Fitting a nanobody to a STAS/SEC14 domain

How does a binder hold a surface that is both greasy and charged? This site, on a STAS/SEC14 domain-containing protein from Methylococcaceae, mixes aromatic rings and methionine with acidic side chains and exposed backbone. Covering the greasy parts can pay, but polar groups that lose their water need new partners.

The target sequence is: MSAKIISTTDGIVTIKITGLFTYPDQLALQNATIDLIPQQGKISVLSIYEDFQGWSKDDRWEDVSFQEKSDPYIKKMAIVGEEKWRELALMSVGAGFRGFPVAYFQTAELDKAKAWLMSE

The starting nanobody is: QVQLVESGGGLVQAGGSLRLSCAASESISSLNIYGWFRQAPGPEREFVATIYMRGDITYYRNSVKGRFTISRDNAKNTVYLQMNNMKPEDTAVYYCAATRLRYMADENNMSYWGQGTQVTVSS

Modelled complex:
Amino acid sequence: MSAKIISTTDGIVTIKITGLFTYPDQLALQNATIDLIPQQGKISVLSIYEDFQGWSKDDRWEDVSFQEKSDPYIKKMAIVGEEKWRELALMSVGAGFRGFPVAYFQTAELDKAKAWLMSE
Amino acid sequence: QVQLVESGGGLVQAGGSLRLSCAASESISSLNIYGWFRQAPGPEREFVATIYMRGDITYYRNSVKGRFTISRDNAKNTVYLQMNNMKPEDTAVYYCAATRLRYMADENNMSYWGQGTQVTVSS
Repeated sequence: MSAKIISTTDGIVTIKITGLFTYPDQLALQNATIDLIPQQGKISVLSIYEDFQGWSKDDRWEDVSFQEKSDPYIKKMAIVGEEKWRELALMSVGAGFRGFPVAYFQTAELDKAKAWLMSE
Repeated sequence: QVQLVESGGGLVQAGGSLRLSCAASESISSLNIYGWFRQAPGPEREFVATIYMRGDITYYRNSVKGRFTISRDNAKNTVYLQMNNMKPEDTAVYYCAATRLRYMADENNMSYWGQGTQVTVSS
């Protein structure tokens, strides 16, 4: 399993993705977070890429039903990773297209990412 | 099956401009993302620019930002890459690609690819 939830404190769901992100990894994260989606509030998401190798090839990425259900409950999303992944990561998560702000931070900027997620 | 055909490549002096065209065999609005990728000798194929057909949201590789512009013309079923202030490091084979995916649209997940057009920037 190359993706795990490592924290759910302060209204931030922190996810660590190691290596290649696969569609089964996305399903596992969805199953683990289904009880965390608040009925009346919003959560922020922090995704940390560790030794990231991109996304697997999978036709099932076309299924966006979870994103459509969860997006109204997302306040902000931050991604932390190596600079070489910035533009592809923003594109792959639909930054600018989603209904919430998305920002990318370098690995050394984890504290800045957390501060950004807690800001208005 | 969508067919993609690139044109407009060639030789240009450093500082010059070229416009690449990617003609699609079907309406370009039937897919969600079009993009340009390039491959120079050695390293793997790299992302250059993409456009989401809904809303014309664009993404650029940092090294081409401000110099390259991706755009489209629905009437001509064509996606363009305007490349200005070109540098020798822009020398590569440029590929047009497209997918119906809304997310996760990296090189691995592009469904349709052109054959490529060579761009060479002389110093």

Residues are numbered sequentially along each chain, not by an antibody convention. All structures and binding effects here are computed, not measured, and may be mistaken. Each step changes the best design so far and is compared with it.

If Met110H(histidine), that is Met110His, is made in the binder's CDR3 loop, would you expect a stronger or weaker binder? Weaker, by prediction. The methionine only grazes the target's Lys57, and histidine finds no steady partner. Elsewhere, the binder's Leu101 and Tyr103 lose touch with the target's Trp61 and Val93, so the cost may come indirectly, through loop shape.

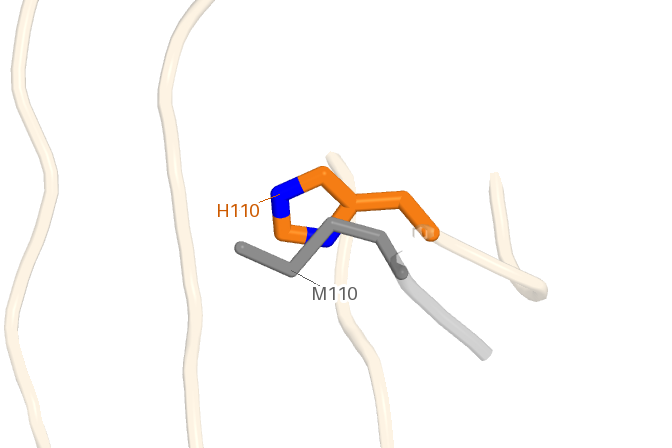
Met110His, with the old side chain gray and the new one orange; target residues are blue in the close-ups, but none is near enough to appear here. Here and below, any dashes link polar atoms that lie close in one sampled model; only those that persist from model to model count as bonds in the text.

How would you rate Asp106Ile, Asn108Asp and Asn109Ile together in CDR3: better, worse or a tie? Far worse, in the model. The binder's asparagines hydrogen-bond to the target's backbone, Asn108 at Trp55 and Asn109 at Ser56 and Asp58. Those bonds vanish, while the isoleucines lean on the target's Trp55, Ser92 and Trp61. Greasy contact seems a poor exchange, though the blame cannot be divided among the substitutions.

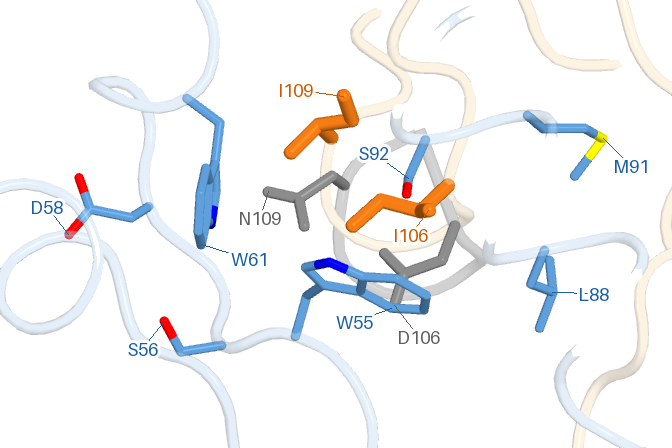
Asn109Ile and Asp106Ile near the target's Trp55, Ser56, Asp58, Trp61 and Ser92.

Is Asn109Phe alone a help, a hindrance or neither? A large predicted hindrance. The model cannot place this binder with confidence, so there are no new contacts to read. A phenyl ring cannot make the asparagine's hydrogen bonds to the target's backbone, which is a plausible cause.

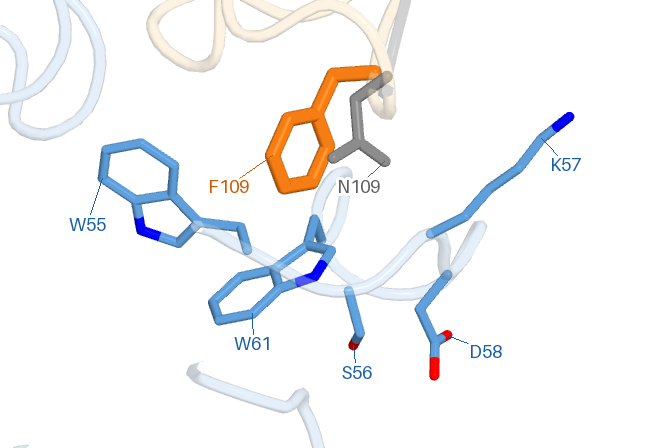
Asn109Phe with the target's stretch from Trp55 to Asp58, and Trp61.

Is binding lower or higher after Arg102Thr and Asp106Tyr, both in CDR3? Lower, as computed. The binder's Arg102 lies against the target's Val64 and forms a salt bridge with Glu68, whereas threonine touches Phe97 instead. The new tyrosine keeps the target's Trp55 and adds Leu88, but the binder's Asn109 loses its bond to Ser56. Either substitution could be responsible.

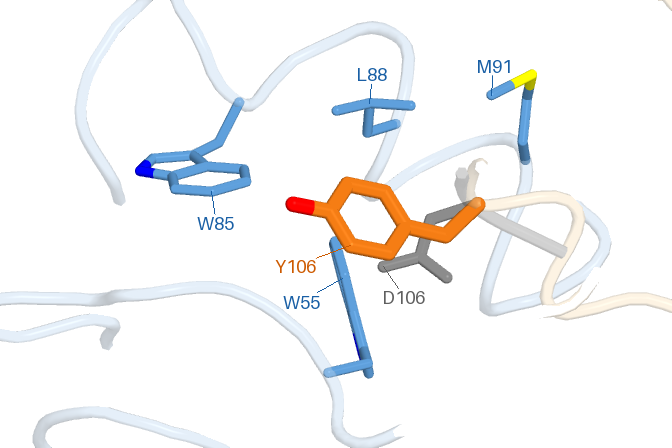
Asp106Tyr among the target's Trp55, Trp85, Leu88 and Met91.

Would Thr50Val with Ile57Thr, both in CDR2, give a stronger or weaker binder? Stronger, the prediction says, and the pair is carried forward. Valine meets the target's Met91 as threonine did, but with a methyl in place of a hydroxyl, which may suit that greasy neighbor. The binder's position 57 loses steady contact with the target's Phe97, and its Arg102 shifts from Glu68 to Glu62. This step cannot assign the credit to either substitution.

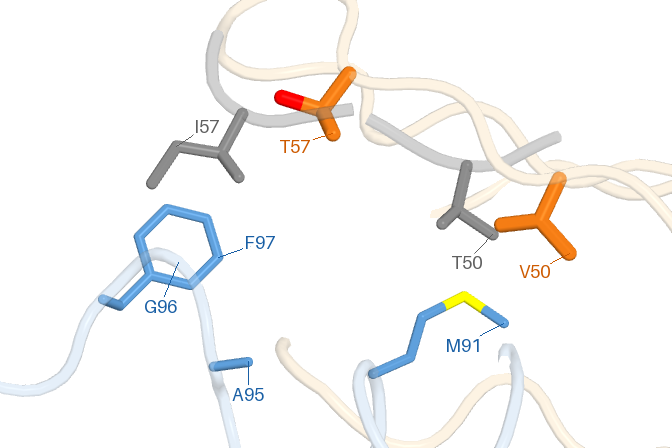
Thr50Val and Ile57Thr beside the target's Met91, Ala95, Gly96 and Phe97.

Does Met104Tyr in CDR3 come out better, worse or tied? Worse, by prediction. The methionine nestles against the target's Trp55, Trp61 and Ser92. Tyrosine still touches the tryptophans and gains a hydrogen bond to Gln26, but the binder's Arg102 and Ala105 lose contacts with the target's Glu62 and Met91. A rigid ring may displace the loop where a flexible chain fits.

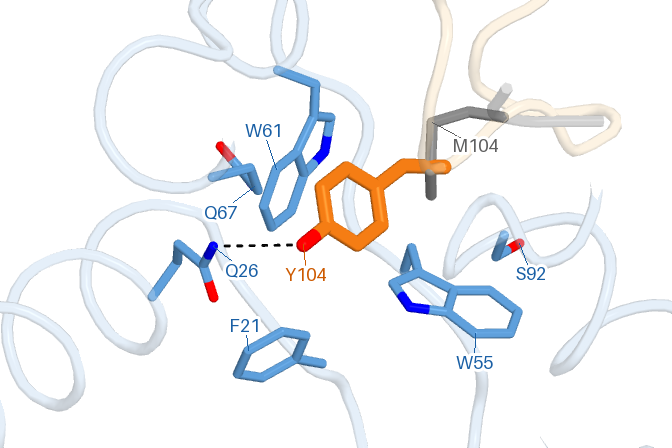
Met104Tyr with the target's Gln26, Trp55, Trp61 and Ser92.

What is your verdict on Arg102Leu: help, hindrance or neither? A hindrance, in the model. The binder's arginine lies along the target's Glu62, with a backbone hydrogen bond to it. Leucine gives that up and touches Phe97, while the binder's Met104, Ala105 and Asn108 each lose contact with part of the target. A wholly nonpolar side chain may suit this acidic edge poorly.

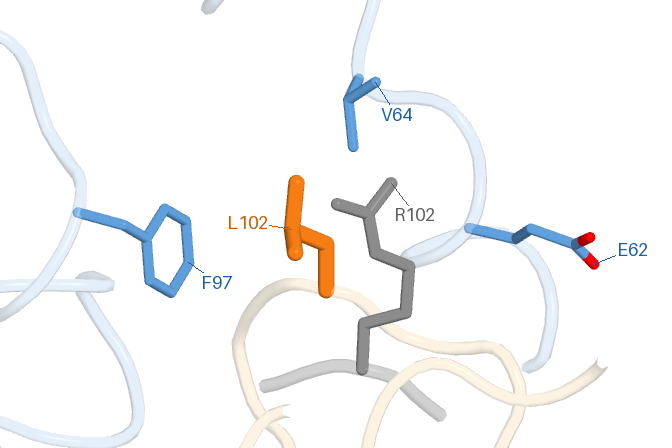
Arg102Leu near the target's Glu62, Val64 and Phe97.

Does binding fall or rise with Leu31Ala in CDR1 plus Val50Thr and Asp56Gly in CDR2? It is predicted to fall sharply. The binder's positions 31 and 56 have no steady target contact before or after, and position 50 still meets the target's Met91. The binder's Arg102 loses contacts with the target's Glu62, but the contacts hardly explain so large a drop. The result fits a preference for Val50 without proving it.

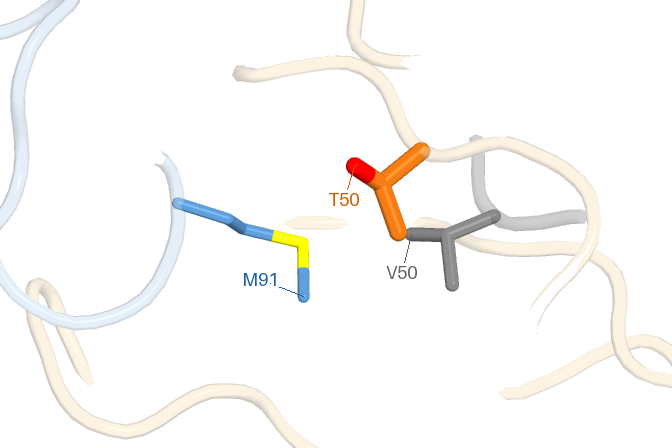
Val50Thr next to the target's Met91.

If Ser111His is made in CDR3, is the binder stronger or weaker? Stronger, as modelled, and the histidine is carried forward. Serine has no steady hold on the target, whereas histidine hydrogen-bonds to the target's Asp59. The longer side chain probably brings a donor within reach of the carboxylate, with no other contact given up.

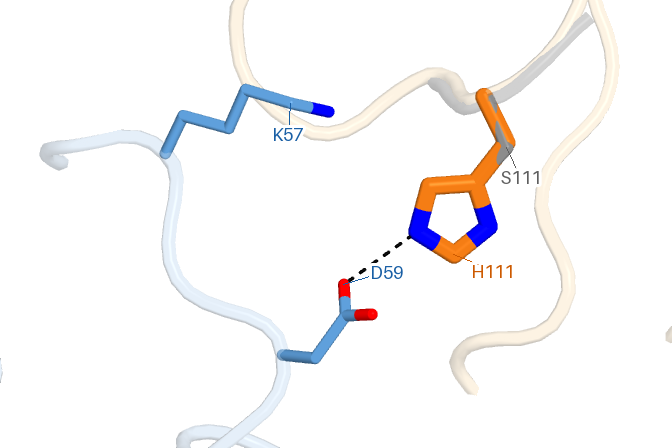
Ser111His with the target's Lys57 and Asp59.

Would you call Leu101Asn in CDR3 better, worse or a tie? Worse, according to the prediction. The leucine now rests against the target's Asp59. Asparagine touches Trp61 instead and hydrogen-bonds to the backbone of Glu62, but the binder's Arg102 loses its own backbone bond and close fit there. In this setting, the new bond seems to come at a neighbor's expense.

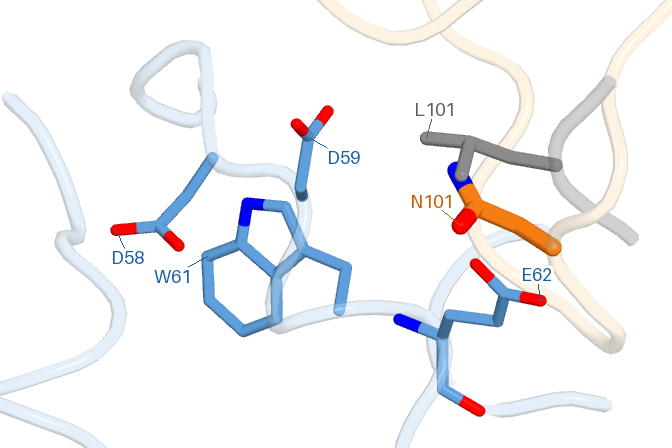
Leu101Asn among the target's Asp58, Asp59, Trp61 and Glu62.

With Val50, Thr57 and His111 in the binder, does Asn109Phe help, hinder or do neither? It is again predicted to hinder greatly. This time there is a pose to read: the ring lies against the target's Trp55, Ser56 and Trp61, and the bonds to the backbone of Ser56 and Asp58 are gone. Even aromatic company apparently cannot repay that loss.

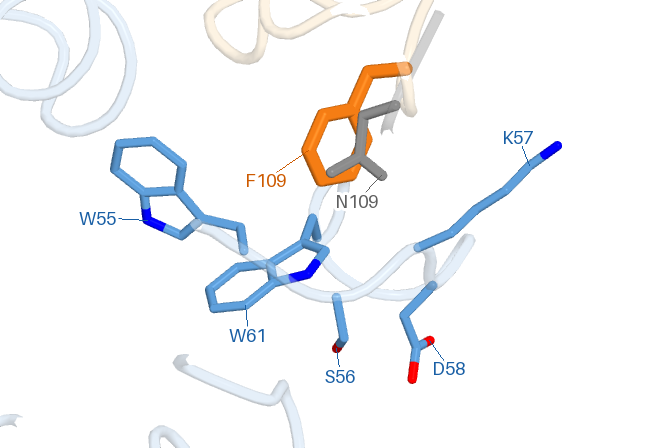
Asn109Phe against the target's Trp55, Ser56, Asp58 and Trp61.

Is binding lower or higher after Tyr59Ala in CDR2 with Leu101Arg and Arg102Lys in CDR3? Lower, in the model. The new arginine forms a salt bridge with the target's Asp59 and bonds to the backbone of Asp58, but the binder's His111 loses its bond to Asp59. Lysine only brushes the target's Glu62, where arginine had a salt bridge, and alanine no longer reaches Met91. The gains seem outweighed, though no single culprit is isolated.

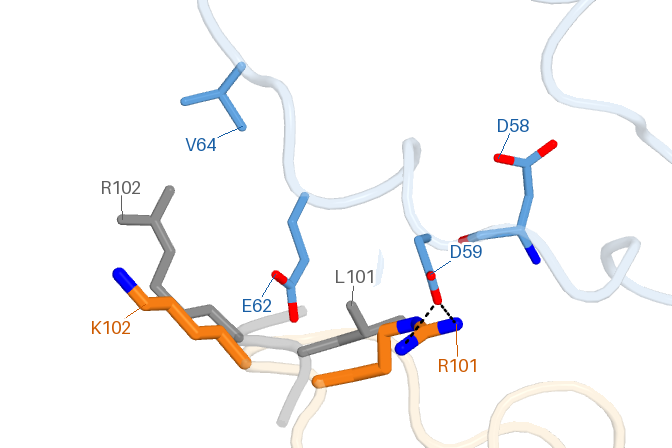
Leu101Arg and Arg102Lys facing the target's Asp58, Asp59, Glu62 and Val64.

Would Tyr52Phe and Tyr59Pro in CDR2, with Asp106Lys in CDR3, make a stronger or weaker binder? Much weaker, by prediction, with no dependable placement on the target. Beforehand, the binder's tyrosines cover the target's Glu87, Met91 and Phe97, and its Asp106 touches Trp55. Proline could distort the backbone and lysine reverses a charge, but these remain guesses.

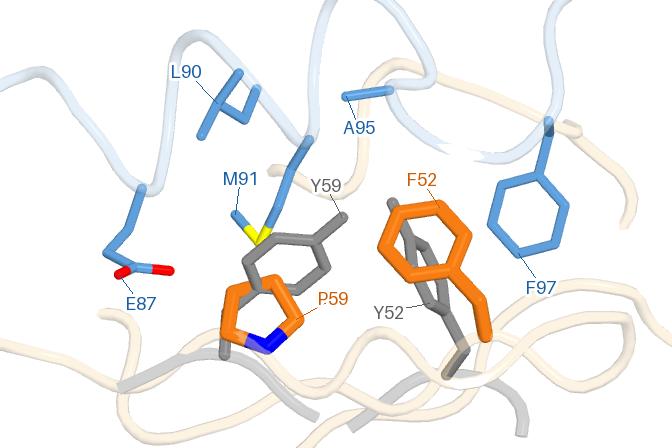
Tyr59Pro and Tyr52Phe with the target's Glu87, Leu90, Met91, Ala95 and Phe97.

Is Tyr59Trp better, worse or a tie? A predicted tie, so the binder keeps its tyrosine. Tryptophan holds on to the target's Glu87 and Met91 and extends to Leu90 and Ala95. There appears to be room for a larger ring, but the extra coverage brings no clear advantage.

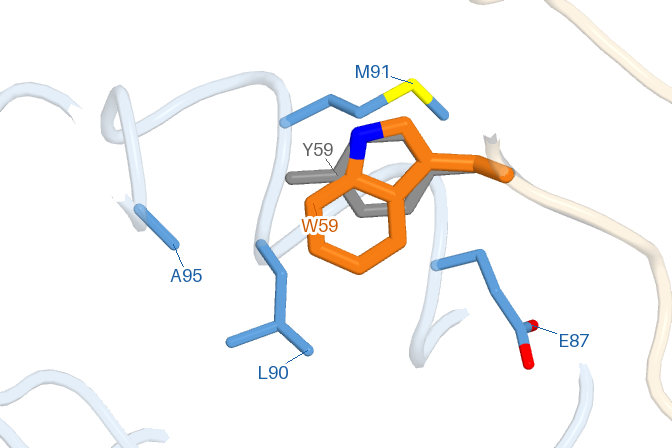
Tyr59Trp over the target's Glu87, Leu90, Met91 and Ala95.

What about Ala105Phe in CDR3: a help, a hindrance or neither? A large hindrance, as computed. Both side chains touch the target's Met91, and no contact is lost, so the contacts alone do not explain the drop. Perhaps the space that holds a methyl group cannot take a ring without strain.

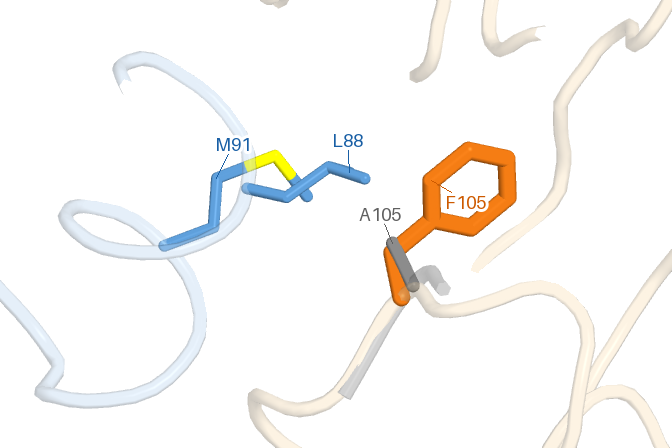
Ala105Phe beside the target's Leu88 and Met91.

Does binding go down or up with Thr57Ile in CDR2 plus Leu101Asn and Arg102Gln in CDR3? Up, the model predicts, and all three are carried forward. Isoleucine settles against the target's Gly96 and Phe97, which threonine scarcely reached. Asparagine again touches the target's Trp61 and bonds to the backbone of Glu62, while glutamine leaves Glu62 for Val64. The binder's His111 loses its bond to the target's Asp59. Since Leu101Asn alone fared worse, its companions evidently change the balance.

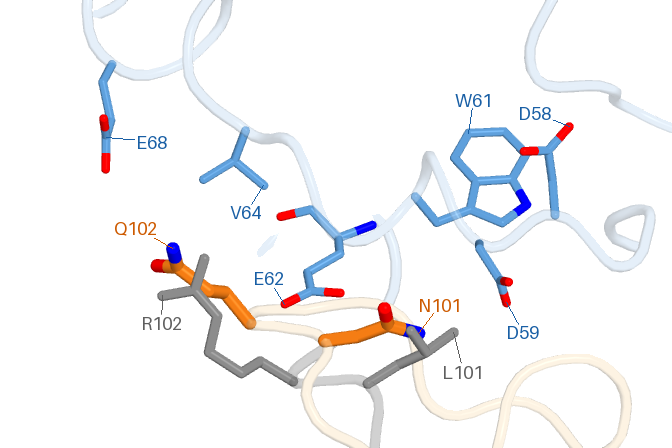
Arg102Gln and Leu101Asn near the target's Asp59, Trp61, Glu62, Val64 and Glu68.

If Gln102Arg restores the arginine, is the binder stronger or weaker? Neither; predicted binding is comparable, and glutamine stays. Arginine keeps contact with the target's Val64 and adds a salt bridge to Glu68, perhaps worth little so near water. This variant differs from the earlier, unfavorable Leu101Asn design only in having Ile57, which suggests that the binder's isoleucine matters in this combination.

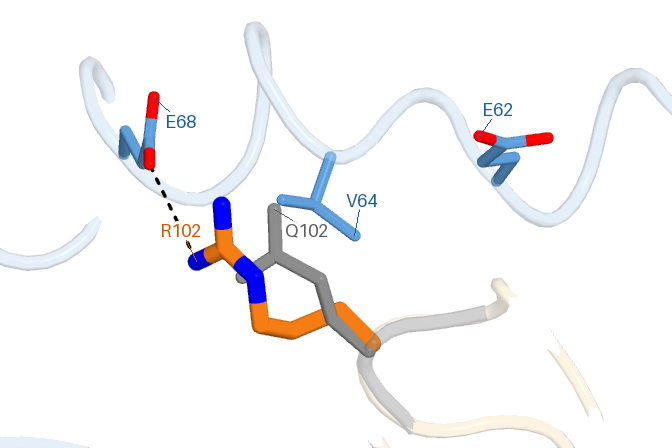
Gln102Arg with the target's Glu62, Val64 and Glu68.

How would you rate Tyr59Ile: better, worse or tied? Worse, by prediction. Isoleucine touches the target's Glu87 and Met91 just as tyrosine does, so the contacts offer no explanation. Given that tryptophan tied, a broad, flat ring may cover this helix better than a branched chain.

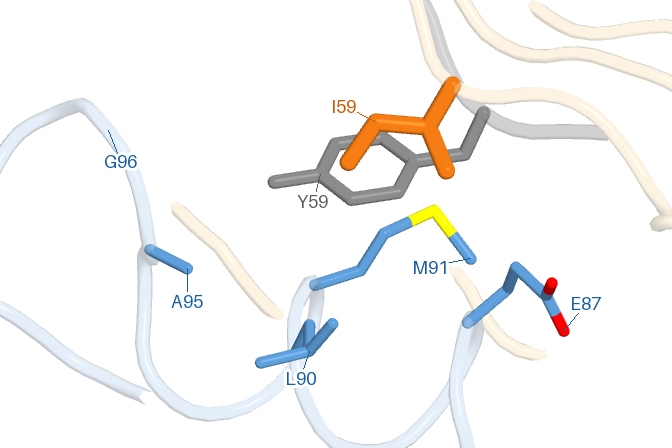
Tyr59Ile near the target's Glu87, Leu90, Met91 and Ala95.

The best design overall differs from the start by Thr50Val, Leu101Asn, Arg102Gln and Ser111His, with position 57 back to isoleucine. It is predicted to bind far better than the starting nanobody, and its modelled interface is confident.

Its sequence is: QVQLVESGGGLVQAGGSLRLSCAASESISSLNIYGWFRQAPGPEREFVAVIYMRGDITYYRNSVKGRFTISRDNAKNTVYLQMNNMKPEDTAVYYCAATRNQYMADENNMHYWGQGTQVTVSS

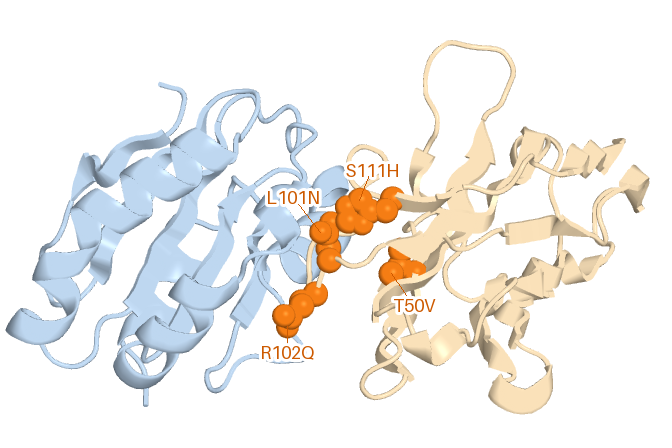
The final complex, with the target pale blue, the binder pale orange and the side chains that differ from the start as orange spheres.

What, then, does this target want? Over its Met91 and Phe97, the predictions favor nonpolar and aromatic cover from the binder's Phe47, Val50, Tyr52 and Ile57, with an aromatic ring at position 59. The binder's Tyr103, never varied, spans the target's Val64 and the stretch from Val93 to Arg98. Beside the target's Trp55 and Trp61, the predictions favor flexible Met104 in the binder, with small Ala105 next to it.

The target's exposed backbone from Trp55 to Asp58 appears to need amide partners, supplied by the binder's Asn108 and, most clearly, Asn109. Along the target's acidic edge, the predictions favor a binder with Arg100 paired to Glu62, a long polar glutamine or arginine at 102, and histidine at 111, although that histidine's bond does not persist. The binder's Asn101 is favored only in company with Ile57. The changes to avoid, on these predictions, are rings at binder positions 104, 105 and 109, leucine at 102, histidine at 110, and giving up hydrogen bonds to the target's backbone for greasy contact.